The binder covers a mixed surface on a bacterial SnoaL-like domain-containing protein, where helices, strands and loops present aromatic rings alongside charged side chains. It is a three-helix minibinder of 65 residues. All structures and effects on binding described here are inferred by computation, not observed in experiment.

Target sequence: MKKVLVALFGLVAFYHAHVAADDFDYDAFVKAYYQAQVATQQPDATKEDLEHYLSFLTEDVGNQHFPNAPDDSREPDGKALMRKGMTHYLGGHTEYKAELMSYEVGYNAVVIKHKFSASGKRADGSEFSYAKTALDVLELEAGKVSVIRRYSK

Starting binder: MSEEEDSELFIRIELKLYKFLKTKKATREEVLEVKKFFTRYGYFGSAPYEENMDIIDELLREIDQ

The predicted pose of the binder on its target:
């Protein structure tokens, strides 16, 4: 009797600690993260949209875009560099379309497959357009993105 | 550094890239210097990064022919 009660109590305590550690809602995270990212790409995107997206990231976020920017190192100014570049381009699209295709999650990892197409004007007044399919591989640290790896074609 | 100063720098480098595209007279080293700028400062989450990288890749491919 007493040995069974002790074992059950230990199991309950372990269960509560384990559930608390595993409570992160990955589905909500992915949807909120992706929506925030897409908002920064809209023709009417604002600095508030950008800061909302950046709030998902650690200050030292690693930011890789393979193959042309293959370095995924975390540096103290990682988010600051992203803010600088994204601020310059904010509102630079005349049209932006995006689709979340699928995702896989767990173990502090997120993999997002998505596609997007865009048009806009270059600094010299000429027009651009592009369409890409990408795989974004995210590492998480305490509920924030610590490394972004994008693979696109 | 202010946002306006950063934006002016980005615009200057962008215009250089587009001149390379128009004239087809840039050296490999000049194109790689522009590539280094965009890989450090220009970015995904950024509107024209994808297209600027496509331009850079095309220029390098043509030079390497």
């Amino acid at each position: 009797m007493k040995k069974v009660l002790v074992a059950l109590f230990g199991l309950v305590a372990f269960y509560h600690a384990h559930v608390a550690a595993d409570d992160f809602d990955y589905d909500a995270f992915v949807k909120a993260y992706y929506q925030a990212q897409v908002a920064t790409q809209q023709p009417d995107a604002t600095k508030e949209d950008l800061e909302h997206y950046l709030s998902f990231l650690t200050e030292d976020v690693g930011n890789q875009h393979f193959p042309n920017a293959p370095d995924d190192s975390r540096e103290p100014d990682g988010k600051a560099l992203m803010r600088k570049g994204m601020t310059h381009y904010l509102g630079g699209h005349t049209e932006y379309k995006a689709e979340l295709m699928s995702y896989e999650v767990g173990y502090n990892a997120v993999v997002i497959k998505h596609k997007f197409s865009a048009s806009g004007k270059r600094a010299d007044g000429s027009e651009f357009s592009y369409a890409k399919t990408a795989l974004d591989v995210l590492e998480l640290e305490a509920g924030k993105v610590s490394v972004i790896r994008r693979y696109s074609k | 550094m202010s946002e306006e100063e950063d934006s002016e720098l980005f615009i200057r480098i962008e215009l250089k890239l587009y001149k390379f595209l128009k004239t087809k007279k840039a050296t490999r080293e000049e194109v790689l210097e522009v590539k280094k700028f965009f890989t450090r400062y220009g970015y995904f989450g950024s509107a024209p990064y994808e297209e600027n990288m496509d331009i850079i890749d095309e220029l390098l491919r043509e030079i390497d022919q």

Edits always refer to the binder. Each variant is compared with the parent, the best design up to that point, and edits made together share one outcome.

The variant p.Leu15Gln/p.Phe38Ile is predicted to impair binding. In the first helix, Leu15 rests against the target loop residues Ala123 and Asp124, whereas glutamine finds no lasting partner. Ile38, in the second helix, loses a marginal contact with target Tyr89. The loop may prefer a nonpolar neighbour.

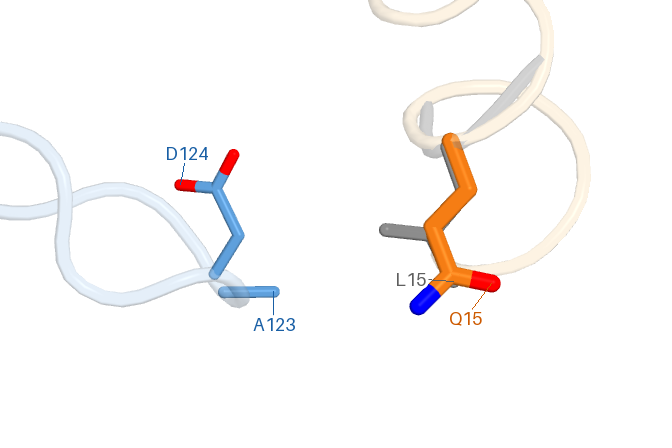
Position 15 in p.Leu15Gln beside target Ala123 and Asp124, with the old side chain gray, the new one orange and target residues blue. Here and below, any dashes link polar atoms that lie close in one sampled model; the discussion ignores those that don't recur across predictions.

Next, p.Glu14Asp/p.Tyr43Lys/p.Tyr49Phe is a far poorer predicted binder. In the parent, Glu14 hydrogen-bonds to target His88 and Tyr89, Tyr43 in the loop before the third helix bonds to the backbone of target Asn63, and Tyr49 lies against target His65. The variant cannot be placed reliably, so a shorter acid's limited reach is only one possible cause.

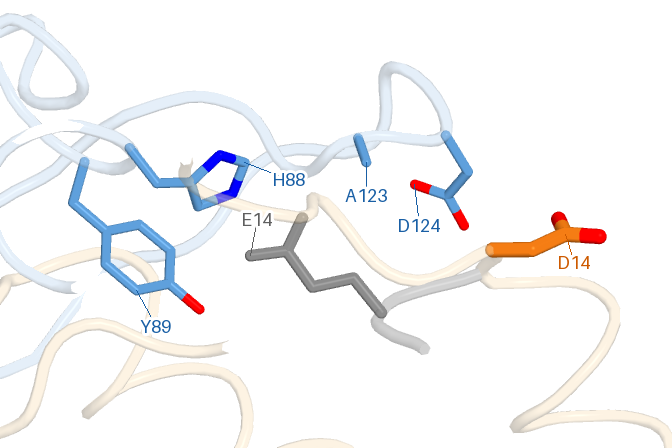
The p.Glu14Asp edit near target His88 and Tyr89, overlaid on the parent's pose.

The combination p.Asp6Thr/p.Phe10Tyr/p.Phe44Lys is expected to hurt considerably. Thr6 gives up the salt bridge to target Lys84, while Tyr10 keeps its contacts and adds a hydrogen bond to the backbone of target Gly85. In the binder's loop, Lys44 bonds to the target Asn63 backbone but leaves target Arg150, perhaps repelled by its like charge.

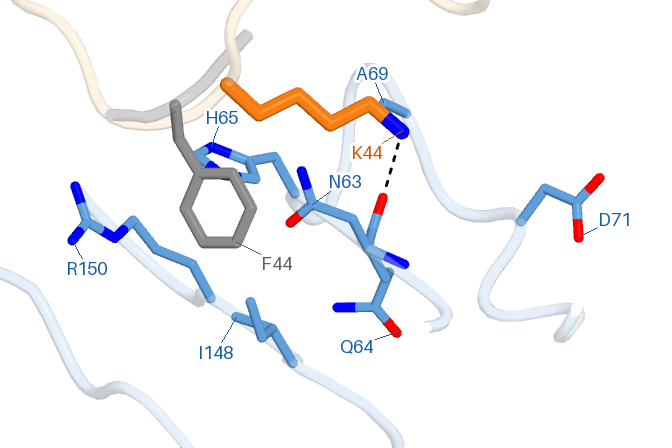
The p.Phe44Lys edit among target Asn63, His65, Ala69 and Arg150.

With p.Glu14Gln/p.Pro48Asp, binding is predicted to be severely impaired. Glu14 loses its charge beside target His88, and aspartate replaces a third-helix proline that lies against target Tyr89 and Phe128. No dependable pose emerges, but a carboxylate would plausibly be costly to bury between these rings.

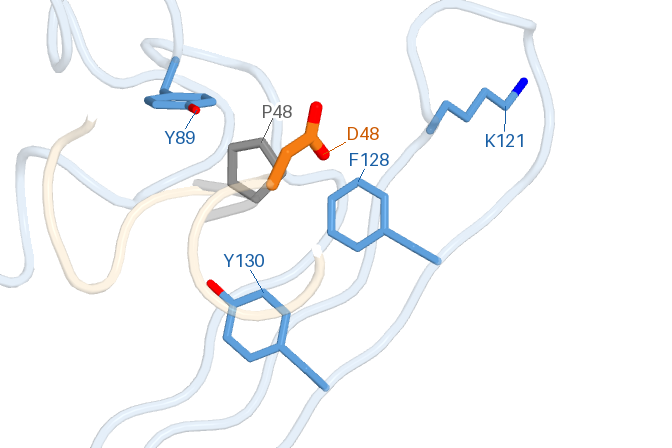
The p.Pro48Asp edit with target Tyr89, Phe128 and Tyr130.

The variant p.Phe10Asn/p.Phe38Leu/p.Glu51Thr is predicted to be very harmful. It removes the ring covering target Lys84, Gly85 and His88, along with the acid that pairs with target Arg122; Phe38 has little contact to lose. Either larger loss could matter, and the variant's placement is too uncertain to distinguish them.

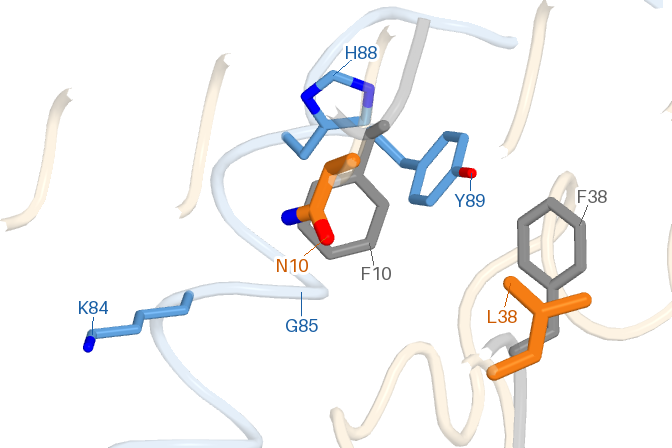
The p.Phe10Asn and p.Phe38Leu edits near target Lys84, Gly85, His88 and Tyr89.

The pair p.Glu3Gly/p.Leu15Phe is predicted to be harmless, with no real gain. Gly3 abandons the salt bridge to target Lys47 and the contact with target Thr87, suggesting that both are dispensable. Phe15 meets target Ala123 and Asp124 as leucine does, consistent with a nonpolar preference there.

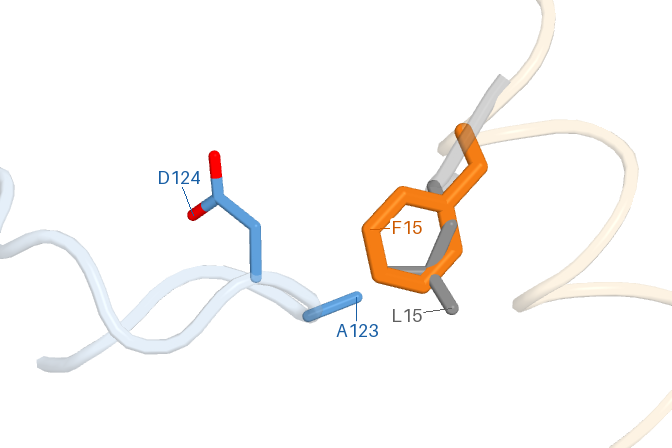
The p.Leu15Phe edit beside target Ala123 and Asp124.

For p.Glu3Thr/p.Phe10Asn/p.Asp57His, the result is a much poorer predicted binder. Thr3 loses the bridge to target Lys47, and His57 only grazes target Asn68, to which aspartate hydrogen-bonds. Asn10 bonds to target His88 but uncovers target Lys84 and Gly85. Since the Glu3 bridge appears dispensable, the missing ring is a likelier cause.

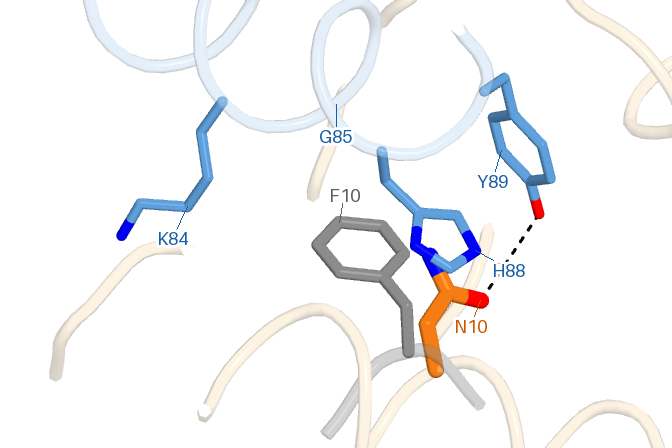
The p.Phe10Asn edit facing target Lys84, Gly85, His88 and Tyr89.

The edits p.Glu14Arg/p.Tyr18His/p.Phe44Asp are expected to hurt. Arg14 forfeits the hydrogen bonds to target His88 and Tyr89, and His18 no longer rests on target Arg122 and Asp124. Asp44 trades target Asn63, His65 and Arg150 for Met86. Binder Ser7 and Phe10 also lose contacts, suggesting a general loosening of the first helix.

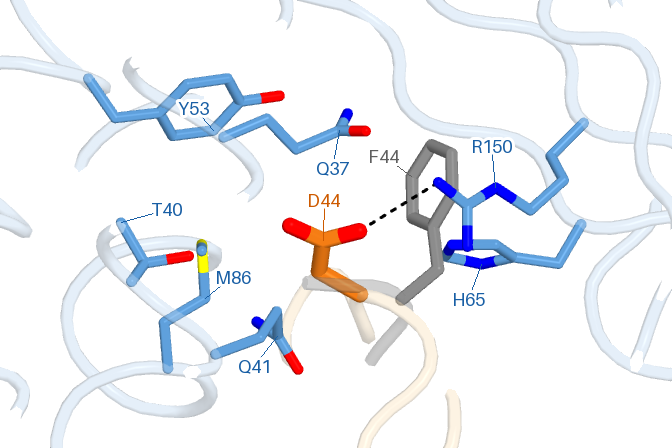
The p.Phe44Asp edit with target Gln37, His65, Met86 and Arg150.

The variant p.Ala47Val/p.Pro48Leu is predicted to leave binding about unchanged. At the start of the third helix, Val47 extends beyond target His93 to Tyr96, Phe116, Ala118 and Tyr130, while Leu48 adds target Arg122. This region seems to accept larger nonpolar groups, though the contacts do not explain why they bring no benefit.

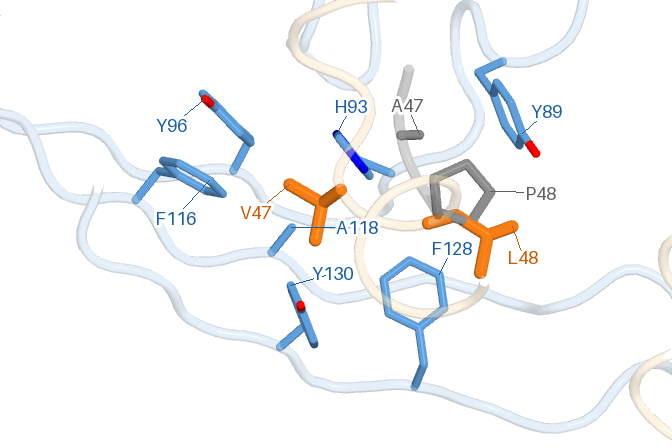
The p.Ala47Val and p.Pro48Leu edits among target Tyr89, His93, Tyr96, Phe116, Phe128 and Tyr130.

The edits p.Thr39Ser/p.Tyr43Phe are expected neither to help nor to hurt. Ser39, in the second helix, stays against target Ala69 and gains a bond to the target Asn68 backbone. Phe43 lacks the hydroxyl for bonding to target Asn63 and lies against target Gly85 and Tyr89 instead. These changes may offset one another.

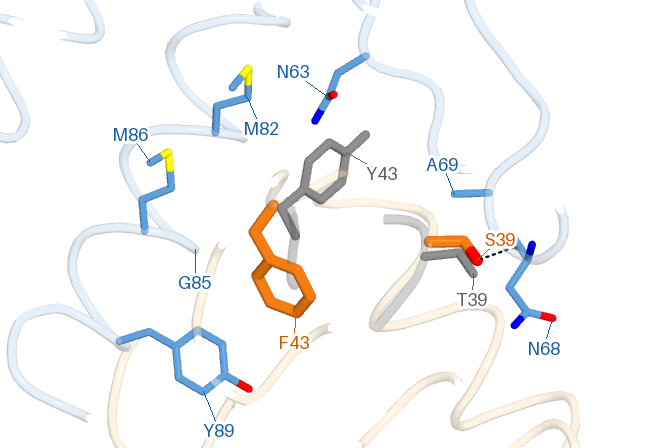
The p.Thr39Ser and p.Tyr43Phe edits near target Asn63, Asn68, Ala69, Gly85 and Tyr89.

The variant p.Pro48Ala/p.Glu50Leu is predicted to improve binding. Ala48 preserves contact with target Tyr89 and Phe128. Leu50 gives up target Lys132 and the salt bridge to target Arg150 but remains against target Phe116 and Tyr130, rings that plausibly suit a hydrocarbon better than an acid. Binder Tyr49 also gains a hydrogen bond to target His65. This variant becomes the parent.

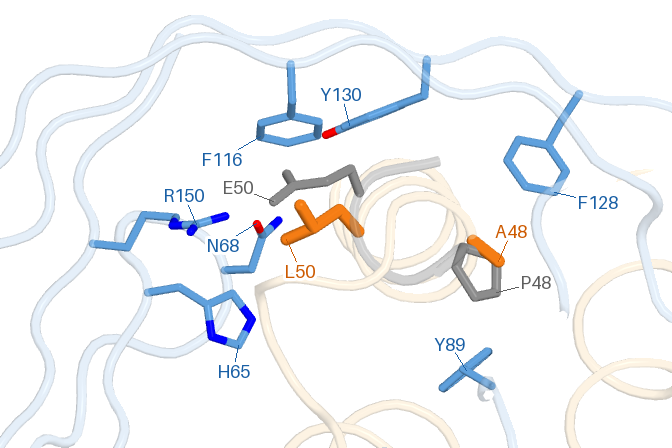
The p.Pro48Ala and p.Glu50Leu edits with target Tyr89, Phe116, Phe128, Tyr130 and Arg150.

On this background, p.Tyr18Gln/p.Glu51Arg is predicted to impair binding greatly. It removes the ring lying against target Arg122 and reverses the charge of that arginine's salt-bridge partner. Repulsion is a reasonable inference, although no trustworthy pose is available to show it.

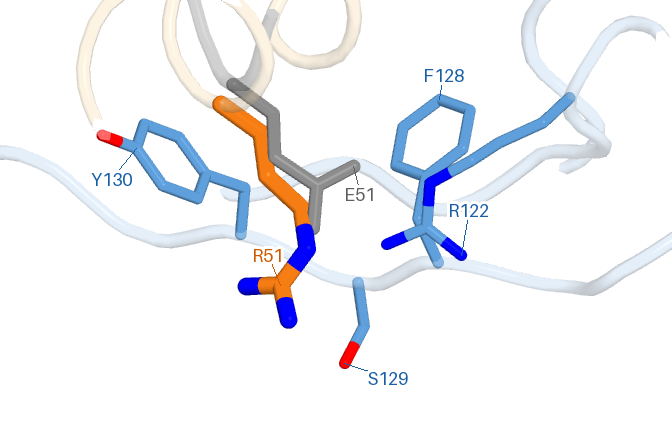
The p.Glu51Arg edit beside target Arg122, Phe128 and Tyr130.

The pair p.Phe44Lys/p.Leu50Arg is expected to hurt badly. In the parent, Phe44 contacts target Asn63, His65, Ile148 and Arg150, and Leu50 meets target Phe116 and Tyr130. The variant has no convincing placement, possibly because both edits bring positive charge near target Arg150.

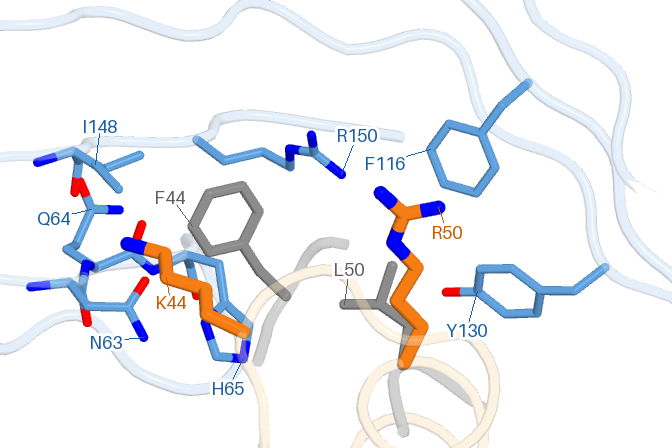
The p.Phe44Lys and p.Leu50Arg edits overlaid on the parent's pose, near target His65, Phe116, Tyr130 and Arg150.

The variant p.Glu3Trp/p.Ala47Ser/p.Asp57Tyr is a poorer predicted binder. Trp3 and Tyr57 still touch target Lys47 and Asn68, respectively, but without the former salt bridge and hydrogen bond. Ser47 keeps target Tyr130 while losing its contact and backbone bond with target His93. A hydroxyl may fit poorly where alanine and valine are accepted.

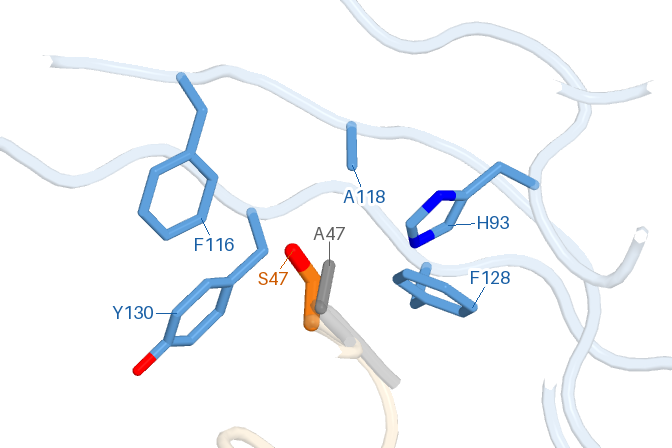
The p.Ala47Ser edit among target His93, Phe116, Phe128 and Tyr130.

The combination p.Ser7Thr/p.Phe44Ser/p.Glu51Asp is predicted to be helpful. Thr7 loses the hydrogen bond to target His88. Ser44 releases target Asn63 and Ile148 but stays beside His65 and adds a hydrogen bond to Arg150, which may favor a small neutral partner. Asp51, though shorter, maintains the bridge to target Arg122 and contact with Phe128 and Tyr130. All these edits pass into the new parent.

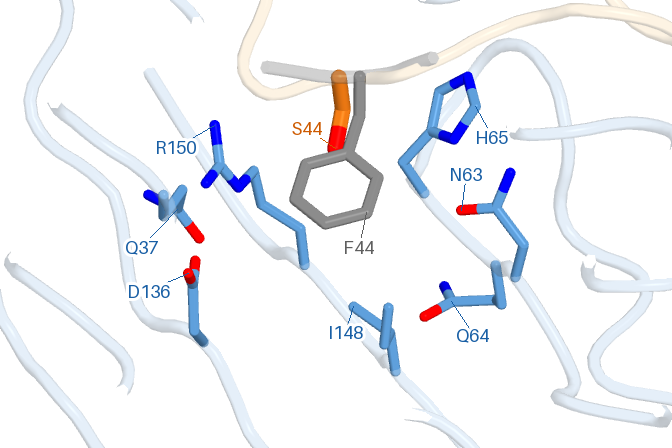
The p.Phe44Ser edit with target Asn63, His65, Ile148 and Arg150.

The variant p.Ala48Asp/p.Asp54Phe is predicted to be strongly harmful. Ala48 ordinarily sits against target Tyr89 and Phe128, and Asp54 hydrogen-bonds to target Tyr130, which a phenylalanine side chain cannot do. The pose is unresolved, but the result again suggests that the rings around position 48 reject an acid.

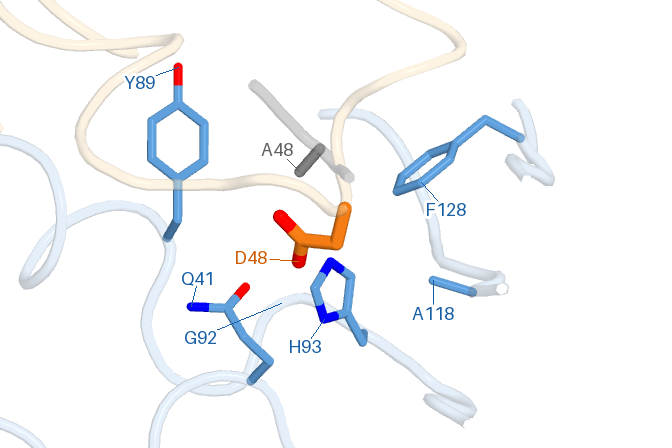
The p.Ala48Asp edit overlaid on the parent's pose, beside target Tyr89, His93 and Phe128.

With p.Asp6Leu/p.Lys22Thr, binding is predicted to improve. Leu6 touches target Lys84 without a salt bridge, perhaps along its hydrocarbon stem, and Thr22 drops a faint contact with target Asp124. Elsewhere, the binder Met1 backbone bonds to target Lys84 and binder Lys35 to target Asn68, while other contacts disappear. The contacts leave the gain largely unexplained. This variant becomes the parent.

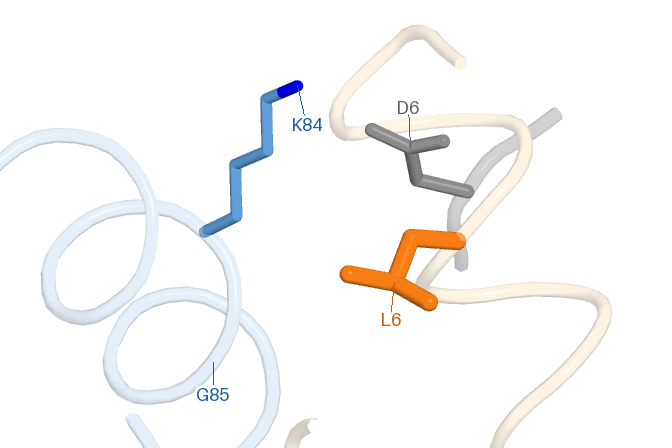
The p.Asp6Leu edit beside target Lys84 and Gly85.

The variant p.Glu3Leu/p.Phe10Tyr/p.Asp57Glu is a far poorer predicted binder. The pose shifts: Leu3 moves from target Lys47 and Lys84 to Pro67, Tyr10 leaves target Gly85, His88 and Tyr89 for Tyr151, and Glu57 has no persistent partner. The added hydroxyl at position 10 may be unwelcome, but an earlier variant keeps Tyr10 in place, so it need not cause the shift.

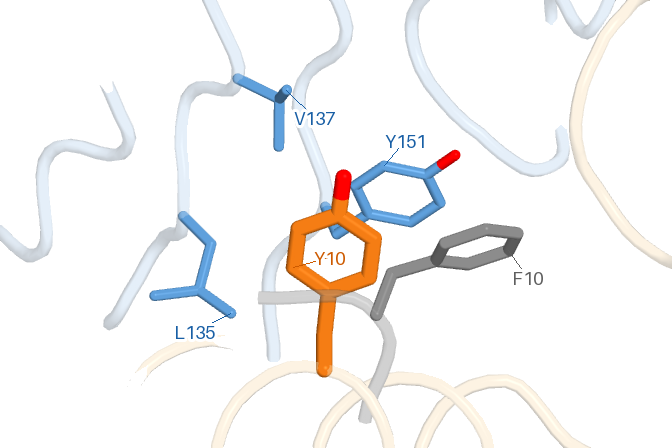
The p.Phe10Tyr edit near target Leu135, Val137 and Tyr151, with the parent overlaid on the new pose.

The best design carries p.Asp6Leu/p.Ser7Thr/p.Lys22Thr/p.Phe44Ser/p.Pro48Ala/p.Glu50Leu/p.Glu51Asp. It is a far better predicted binder than the starting design, and its interface is modelled with confidence.

Final binder: MSEEELTELFIRIELKLYKFLTTKKATREEVLEVKKFFTRYGYSGSAAYLDNMDIIDELLREIDQ

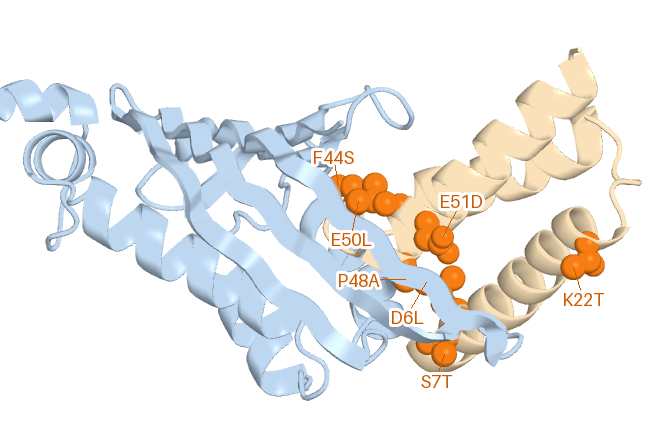
The final complex, with the target pale blue, the binder pale orange and side chains that differ from the start as orange spheres.

Although no edit is tested alone, the predictions favor nonpolar residues at binder positions 47, 48 and 50, against target His93, Tyr89, Phe128, Phe116 and Tyr130. Alanine suffices at 47 and 48, and leucine suits 50. Beside this cluster, they favor an acid at binder position 51 for target Arg122, serine at 44 for target Arg150, and retention of Asp54 for target Tyr130.

Along the binder's first helix, the predictions favor Phe10 and Glu14 against the target helix bearing His88, with a nonpolar residue at 15 and Tyr18 against the target loop from Arg122 to Asp124. Salt bridges from binder positions 3, 6 and 50 appear expendable. The changes to avoid are charge at 44, aspartate at 48, arginine at 50 or 51, and replacement of Phe10 or Glu14, each of which appears only in poorer predicted binders.